The surface that this antibody Fv covers on its target, a bacterial Fis family transcriptional regulator, is a patch of helices and connecting loops where lysine and arginine side chains lie among serines and threonines. Every structure here is computed, as is the direction of every change in binding, and no measurement confirms them.

The target sequence is: MKSSNPQIGSAFDDYLEAEDLLTEANEIAIKRVIAWQLQQEITSKQMTKTSVAKAMGTSRAAVDRLLDPTNTSVTLNTLGKAASVLGKRIKIELVEG

The starting antibody is: VH: QVQLQQSGPELVRPGASVKMSCKASGYTITDDETHWVKQRPGQALEWIGMIDASDDKTTLNQKFRGKATLNVDKSSNTAYMQLSSLTSEDSAVYYCARFDVDSDYWGQGTTLTVSS VL: DIQMTQSPASLSASVGETVTITCRASENIKNSLTWYQQKQGKSPQLLVYNAKNLKEGVPSRFSGSGSGTQFSLKINSLQPEDFGGYFCQHYDSVPFTFGGGTKLEVK

Numbering runs sequentially along each chain. Antibody residues are labelled heavy or light, and unlabelled residues belong to the target. At the outset, heavy D32, heavy E33 and heavy D52 form salt bridges with R60, while the heavy CDR3 loop and light Y91 gather around K54. The light CDR3 loop also covers Q46, T48 and S51. Each round modifies the best design so far, called the baseline.

The first round tries heavy E33F with light S93G, and modelled binding drops. Heavy E33, in CDR1, hydrogen bonds to T48 and T50 besides pairing with R60, and phenylalanine can do neither. Glycine removes the light-chain side chain lying against Q46. The variant cannot be placed reliably, so these explanations are inferences, and the baseline stands.

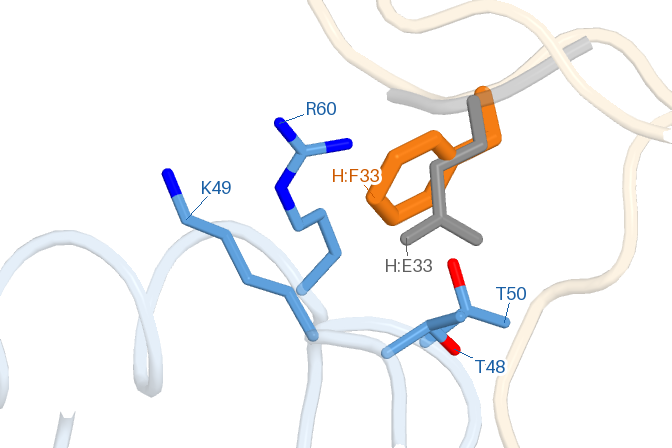
Heavy E33F beside T48, T50 and R60, with the old side chain gray, the new one orange and target residues blue. Each close-up shows one of several predicted models, with close polar atoms joined by dashes; only those that persist from model to model count as bonds in the text.

With light Y91F and light D92V, engagement is predicted to intensify. In light CDR3, phenylalanine keeps the ring against K54, and valine replaces a marginal carboxylate, grazing M47 and S51. Heavy D52 gains a salt bridge to K49, while heavy D104 loses its bridge to K54. A less polar surface may suit this spot, though neither replacement is isolated. Both enter the baseline.

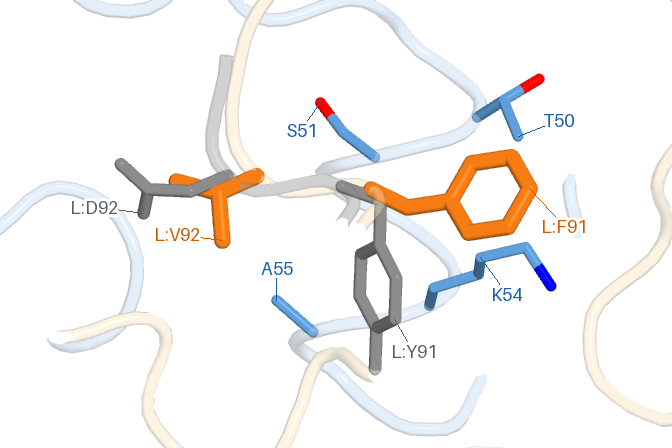
Light Y91F and light D92V near T50, S51, K54 and A55.

Following heavy D52F and light S93R, computed affinity decreases from the baseline. In heavy CDR2, salt bridges to K49 and R60 give way to simple packing on R60. The new light-chain arginine lies along K45, Q46 and M47, but this broader contact apparently cannot repay the lost charge pairing. Neither is kept.

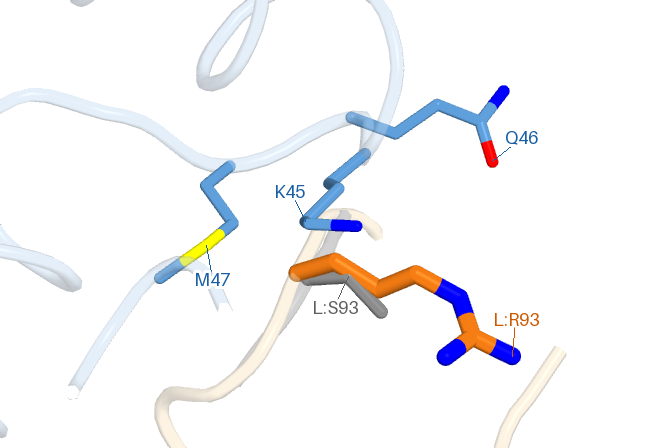
Light S93R alongside K45, Q46 and M47.

The next round tries heavy A53G with light S32M, and modelled binding rises. In light CDR1, methionine reaches S51 and A55 where serine had no lasting contact, and light K30 gains a hydrogen bond to the V85 backbone. Heavy position 53 has no stable contact either way, although glycine could alter loop flexibility. Both are carried forward.

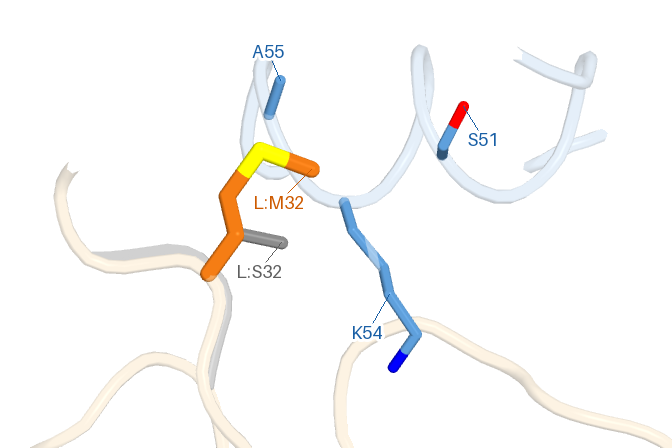
Light S32M with S51, K54 and A55.

For the heavy E33R and heavy D100T variant, engagement is predicted to fade sharply. Arginine puts a positive charge where glutamate paired with R60, making repulsion a plausible cause. Heavy D100 had bonded to K54 through its backbone, but no dependable structure emerges to show what becomes of that bond. The pair is discarded.

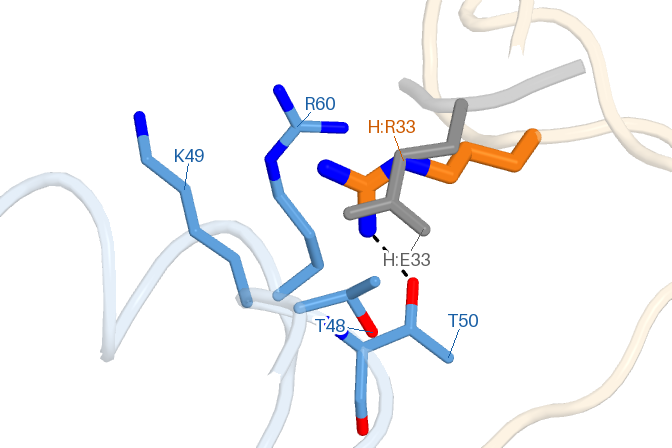
Heavy E33R near T48, K49, T50 and R60.

After light V94T, predicted affinity is roughly maintained. The backbone-to-backbone hydrogen bond with Q46 persists, and threonine trades valine's packing for another bond to that backbone. Light K30 loses its bond to V85. The exchanges appear to balance, and the baseline keeps valine.

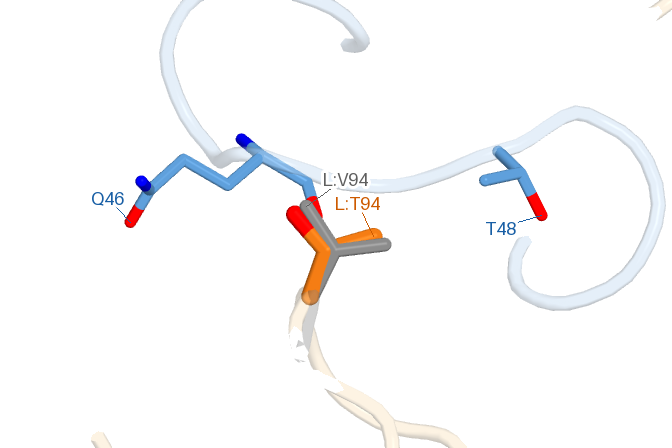
Light V94T beside Q46 and T48.

When heavy D31I and heavy S54L are tried, modelled binding drops steeply. Isoleucine skirts R60 and D64 as aspartate did, leucine loses serine's faint contact with K49 and R60, and heavy E33 loses its hydrogen bond to T48. Hydrophobic groups may suit this charged edge poorly, but the contacts hardly explain so large a loss. Both are dropped.

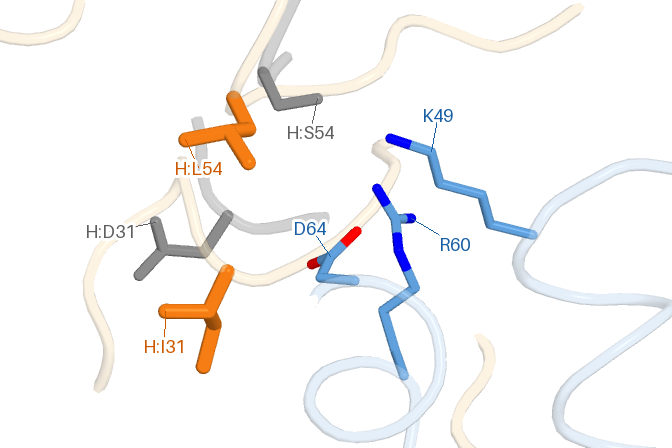
Heavy D31I and heavy S54L near K49, R60 and D64.

With heavy E33D and light N50A, engagement is expected to fade. Aspartate still reaches T50 and R60 but, one carbon shorter, loses the bonds to T48 and the backbone of K49 and T50. The alanine in light CDR2 gives up only a glancing contact with K54. Reach therefore seems to matter alongside charge, and the baseline stays.

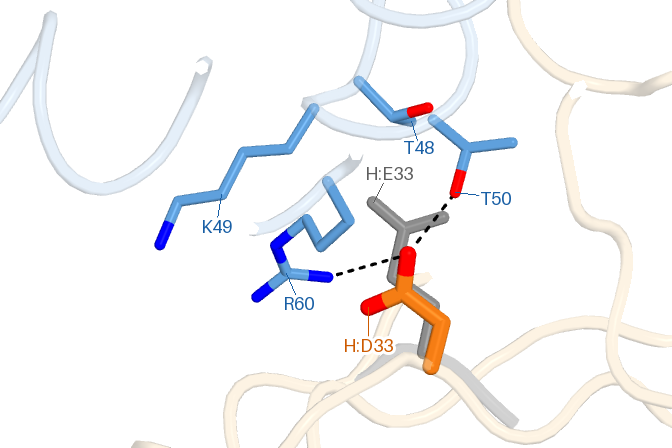
Heavy E33D with T48, K49, T50 and R60.

Following heavy D52T and light V94N, computed affinity decreases greatly. Asparagine preserves the contacts with Q46 and adds a hydrogen bond, but threonine abandons the R60 salt bridge, and heavy E33 loses several contacts with T48 and T50. Disruption of the acidic cluster is the likelier cause, and neither replacement survives.

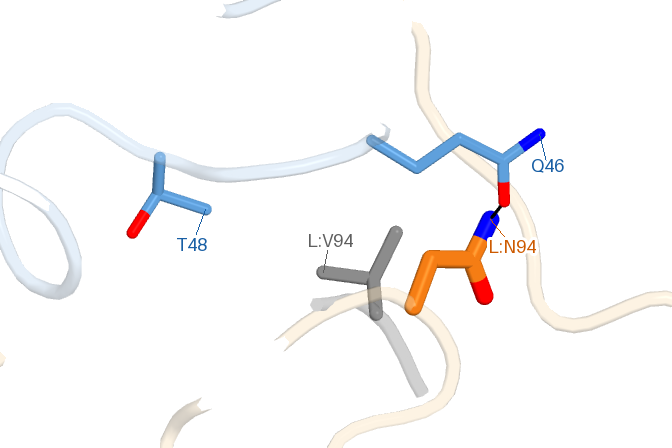
Light V94N next to Q46 and T48.

The next round tries light V92L with light F96G, and modelled binding holds about steady. Leucine remains peripheral, while glycine removes the ring resting on T48 and S51. Light F91 now meets S51 and heavy S54 bonds to R60, which may compensate. The baseline is unchanged.

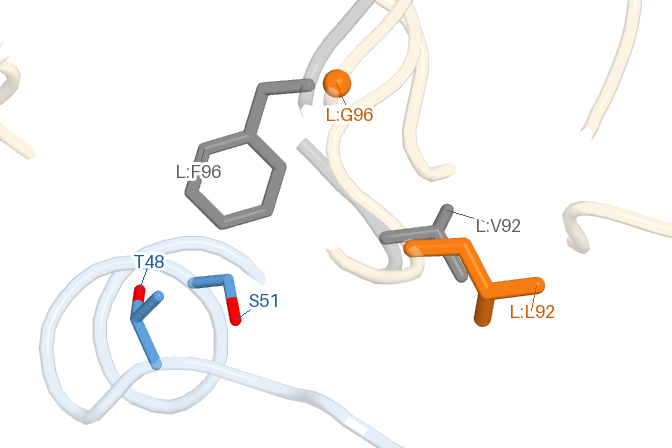
Light V92L and light F96G with T48 and S51.

For heavy S54R with heavy K57R, engagement is predicted to remain similar. Both positions were marginal; now the first arginine pairs with D64, close to the like charge of K49, and the second rests on Q39. Heavy E33 and heavy D52 lose their bridges to R60, so gains may simply offset losses. Neither is adopted.

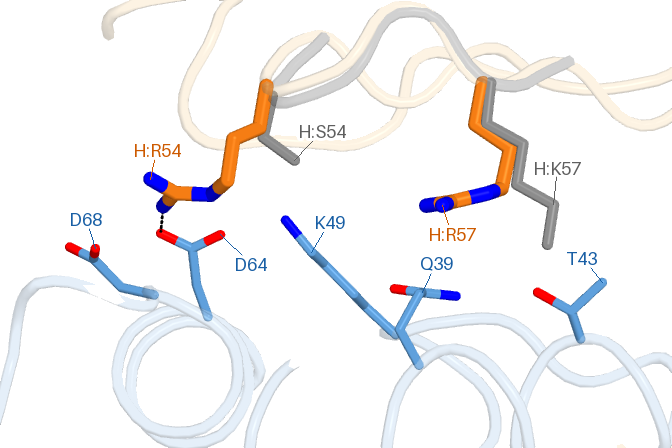
Heavy S54R and heavy K57R near Q39, K49 and D64, with the old binder overlaid on the new pose.

After light M32S and light V94T, predicted affinity is about maintained. Serine gives up methionine's packing on S51 and A55, while threonine again bonds to the Q46 backbone. Since light V94T alone is neutral, the methionine looks dispensable in this setting, although it stays in the baseline.

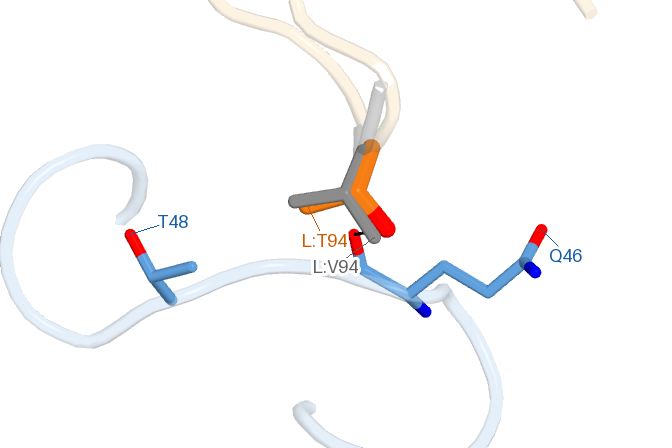
Light V94T shown with Q46 and T48.

When heavy S54D and light F91Q are tried, modelled binding drops. Aspartate turns a faint contact with K49 into a salt bridge, and glutamine adds a hydrogen bond to K54 while still lying against it. However, heavy E33 loses its bond to T48 and its packing on T50. That disturbance, or the missing ring, may outweigh the gains, and the pair is set aside.

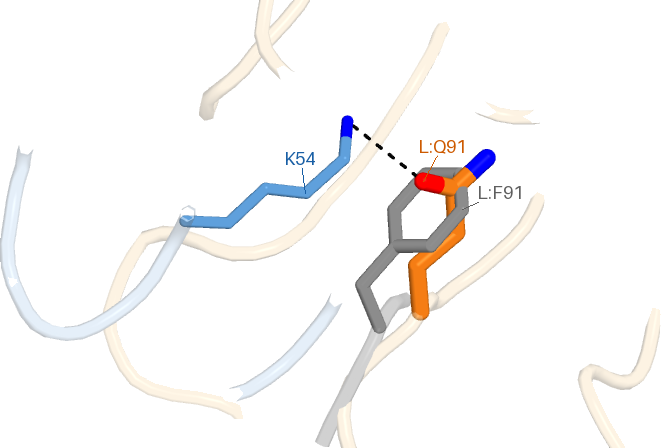
Light F91Q beside K54.

The light S93Q variant's engagement is expected to remain steady. Glutamine lies against Q46 just as serine does, so its extra length seems to find nothing useful. Serine is retained.

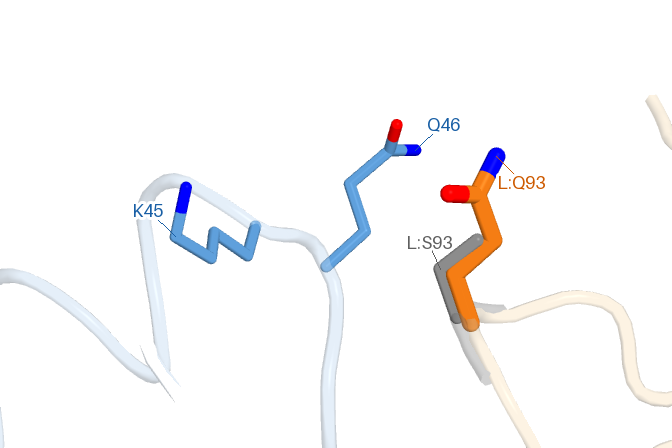
Light S93Q near K45 and Q46.

Following light V92A, computed affinity stays near the baseline. Valine only brushes M47 and S51, and alanine only brushes K45 and M47. Together with the earlier leucine, this suggests that size matters little at this edge. Valine remains.

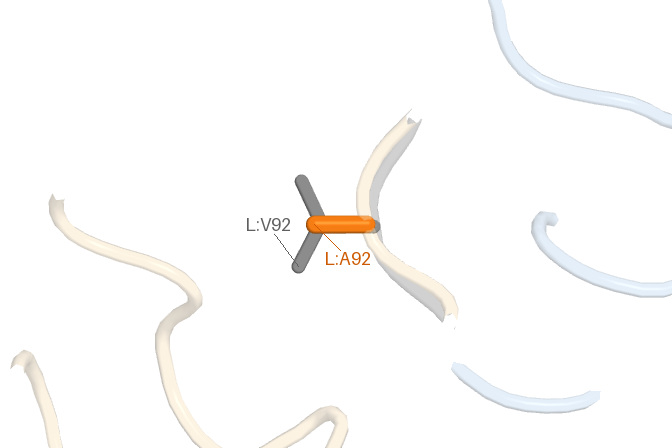
Light V92A, with no target residue close enough to be drawn.

The next round tries heavy D52Y with heavy S54E, and modelled binding drops sharply. Tyrosine bonds to and rests on K49 instead of pairing with R60, and glutamate scarcely reaches K49. Heavy E33 also loses its R60 bridge, so an acid two positions along apparently cannot stand in for heavy D52. The baseline holds.

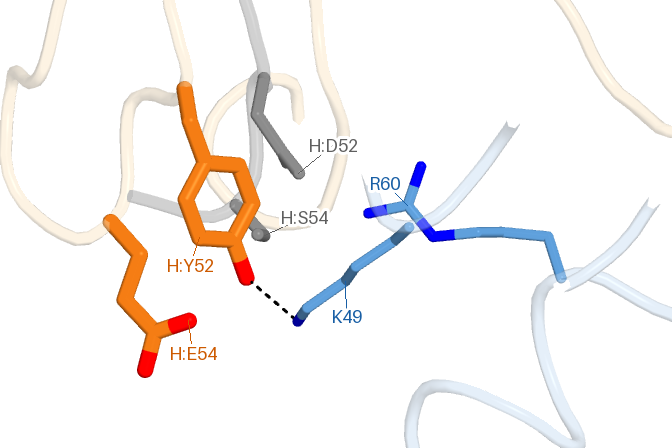
Heavy D52Y and heavy S54E with K49 and R60.

With heavy D32E, engagement is predicted to intensify. The longer CDR1 acid gives up aspartate's salt bridge and only grazes R60, while heavy S54 gains a hydrogen bond to that arginine. The same bond appears in neutral rounds, so the contacts do not fully explain the gain. The replacement joins the baseline.

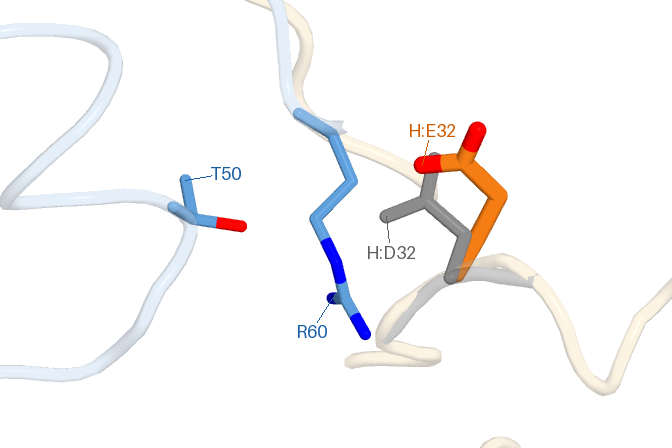
Heavy D32E near T50 and R60.

After heavy D52T and light F91W, computed affinity decreases greatly. Tryptophan extends the ring's packing from K54 to T50, but threonine again loses the R60 salt bridge, and the bond from heavy S54 goes too. Heavy E32 now pairs with R60, seemingly without making up the deficit. Both are rejected.

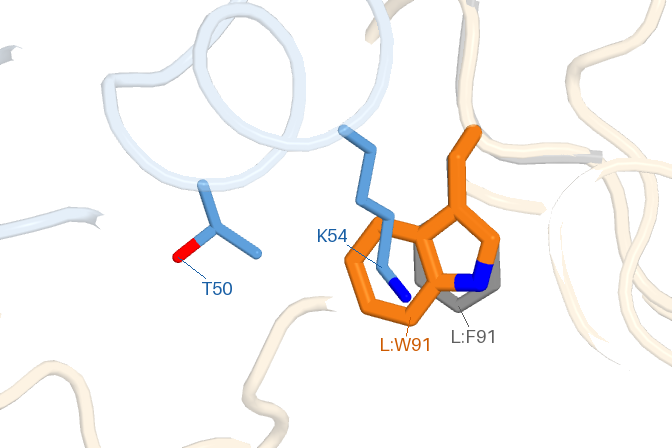
Light F91W beside T50 and K54.

The best design overall carries heavy D32E, heavy A53G, light S32M, light Y91F and light D92V. It is predicted to bind far better than the starting antibody, and its interface is modelled with confidence.

Its sequence is: VH: QVQLQQSGPELVRPGASVKMSCKASGYTITDEETHWVKQRPGQALEWIGMIDGSDDKTTLNQKFRGKATLNVDKSSNTAYMQLSSLTSEDSAVYYCARFDVDSDYWGQGTTLTVSS VL: DIQMTQSPASLSASVGETVTITCRASENIKNMLTWYQQKQGKSPQLLVYNAKNLKEGVPSRFSGSGSGTQFSLKINSLQPEDFGGYFCQHFVSVPFTFGGGTKLEVK

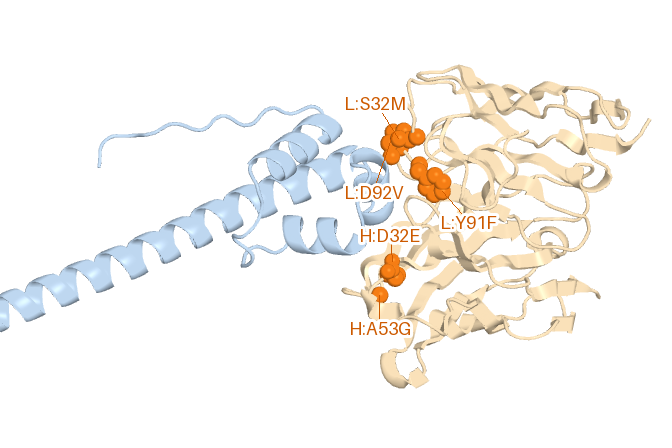
The whole final complex, with the target pale blue, the binder pale orange and side chains that differ from the start as orange spheres.

Against this target, the predictions chiefly favor two precisely placed acids: a glutamate at heavy 33, long enough to bond to T48, T50 and the adjoining backbone, and an aspartate at heavy 52 to pair with R60. Every round replacing either fares worse, although each also carries a second replacement. Glutamate is preferred to aspartate at heavy 32, the only gain traced to a single replacement.

On the light chain, the predictions favor phenylalanine at 91 against K54, accompanied by a nonpolar residue at 92. Methionine at light 32 and glycine at heavy 53 help as a pair, with individual credit unresolved. Light 94 holds Q46 through its backbone and accepts valine or threonine, while light 93 accepts serine or glutamine. The choices to avoid are aromatic, positive or shortened side chains at heavy 33, uncharged ones at heavy 52, and hydrophobic ones at heavy 31 and heavy 54 together. In these models, extra contacts elsewhere at best break even when heavy E33 and heavy D52 lose their partners.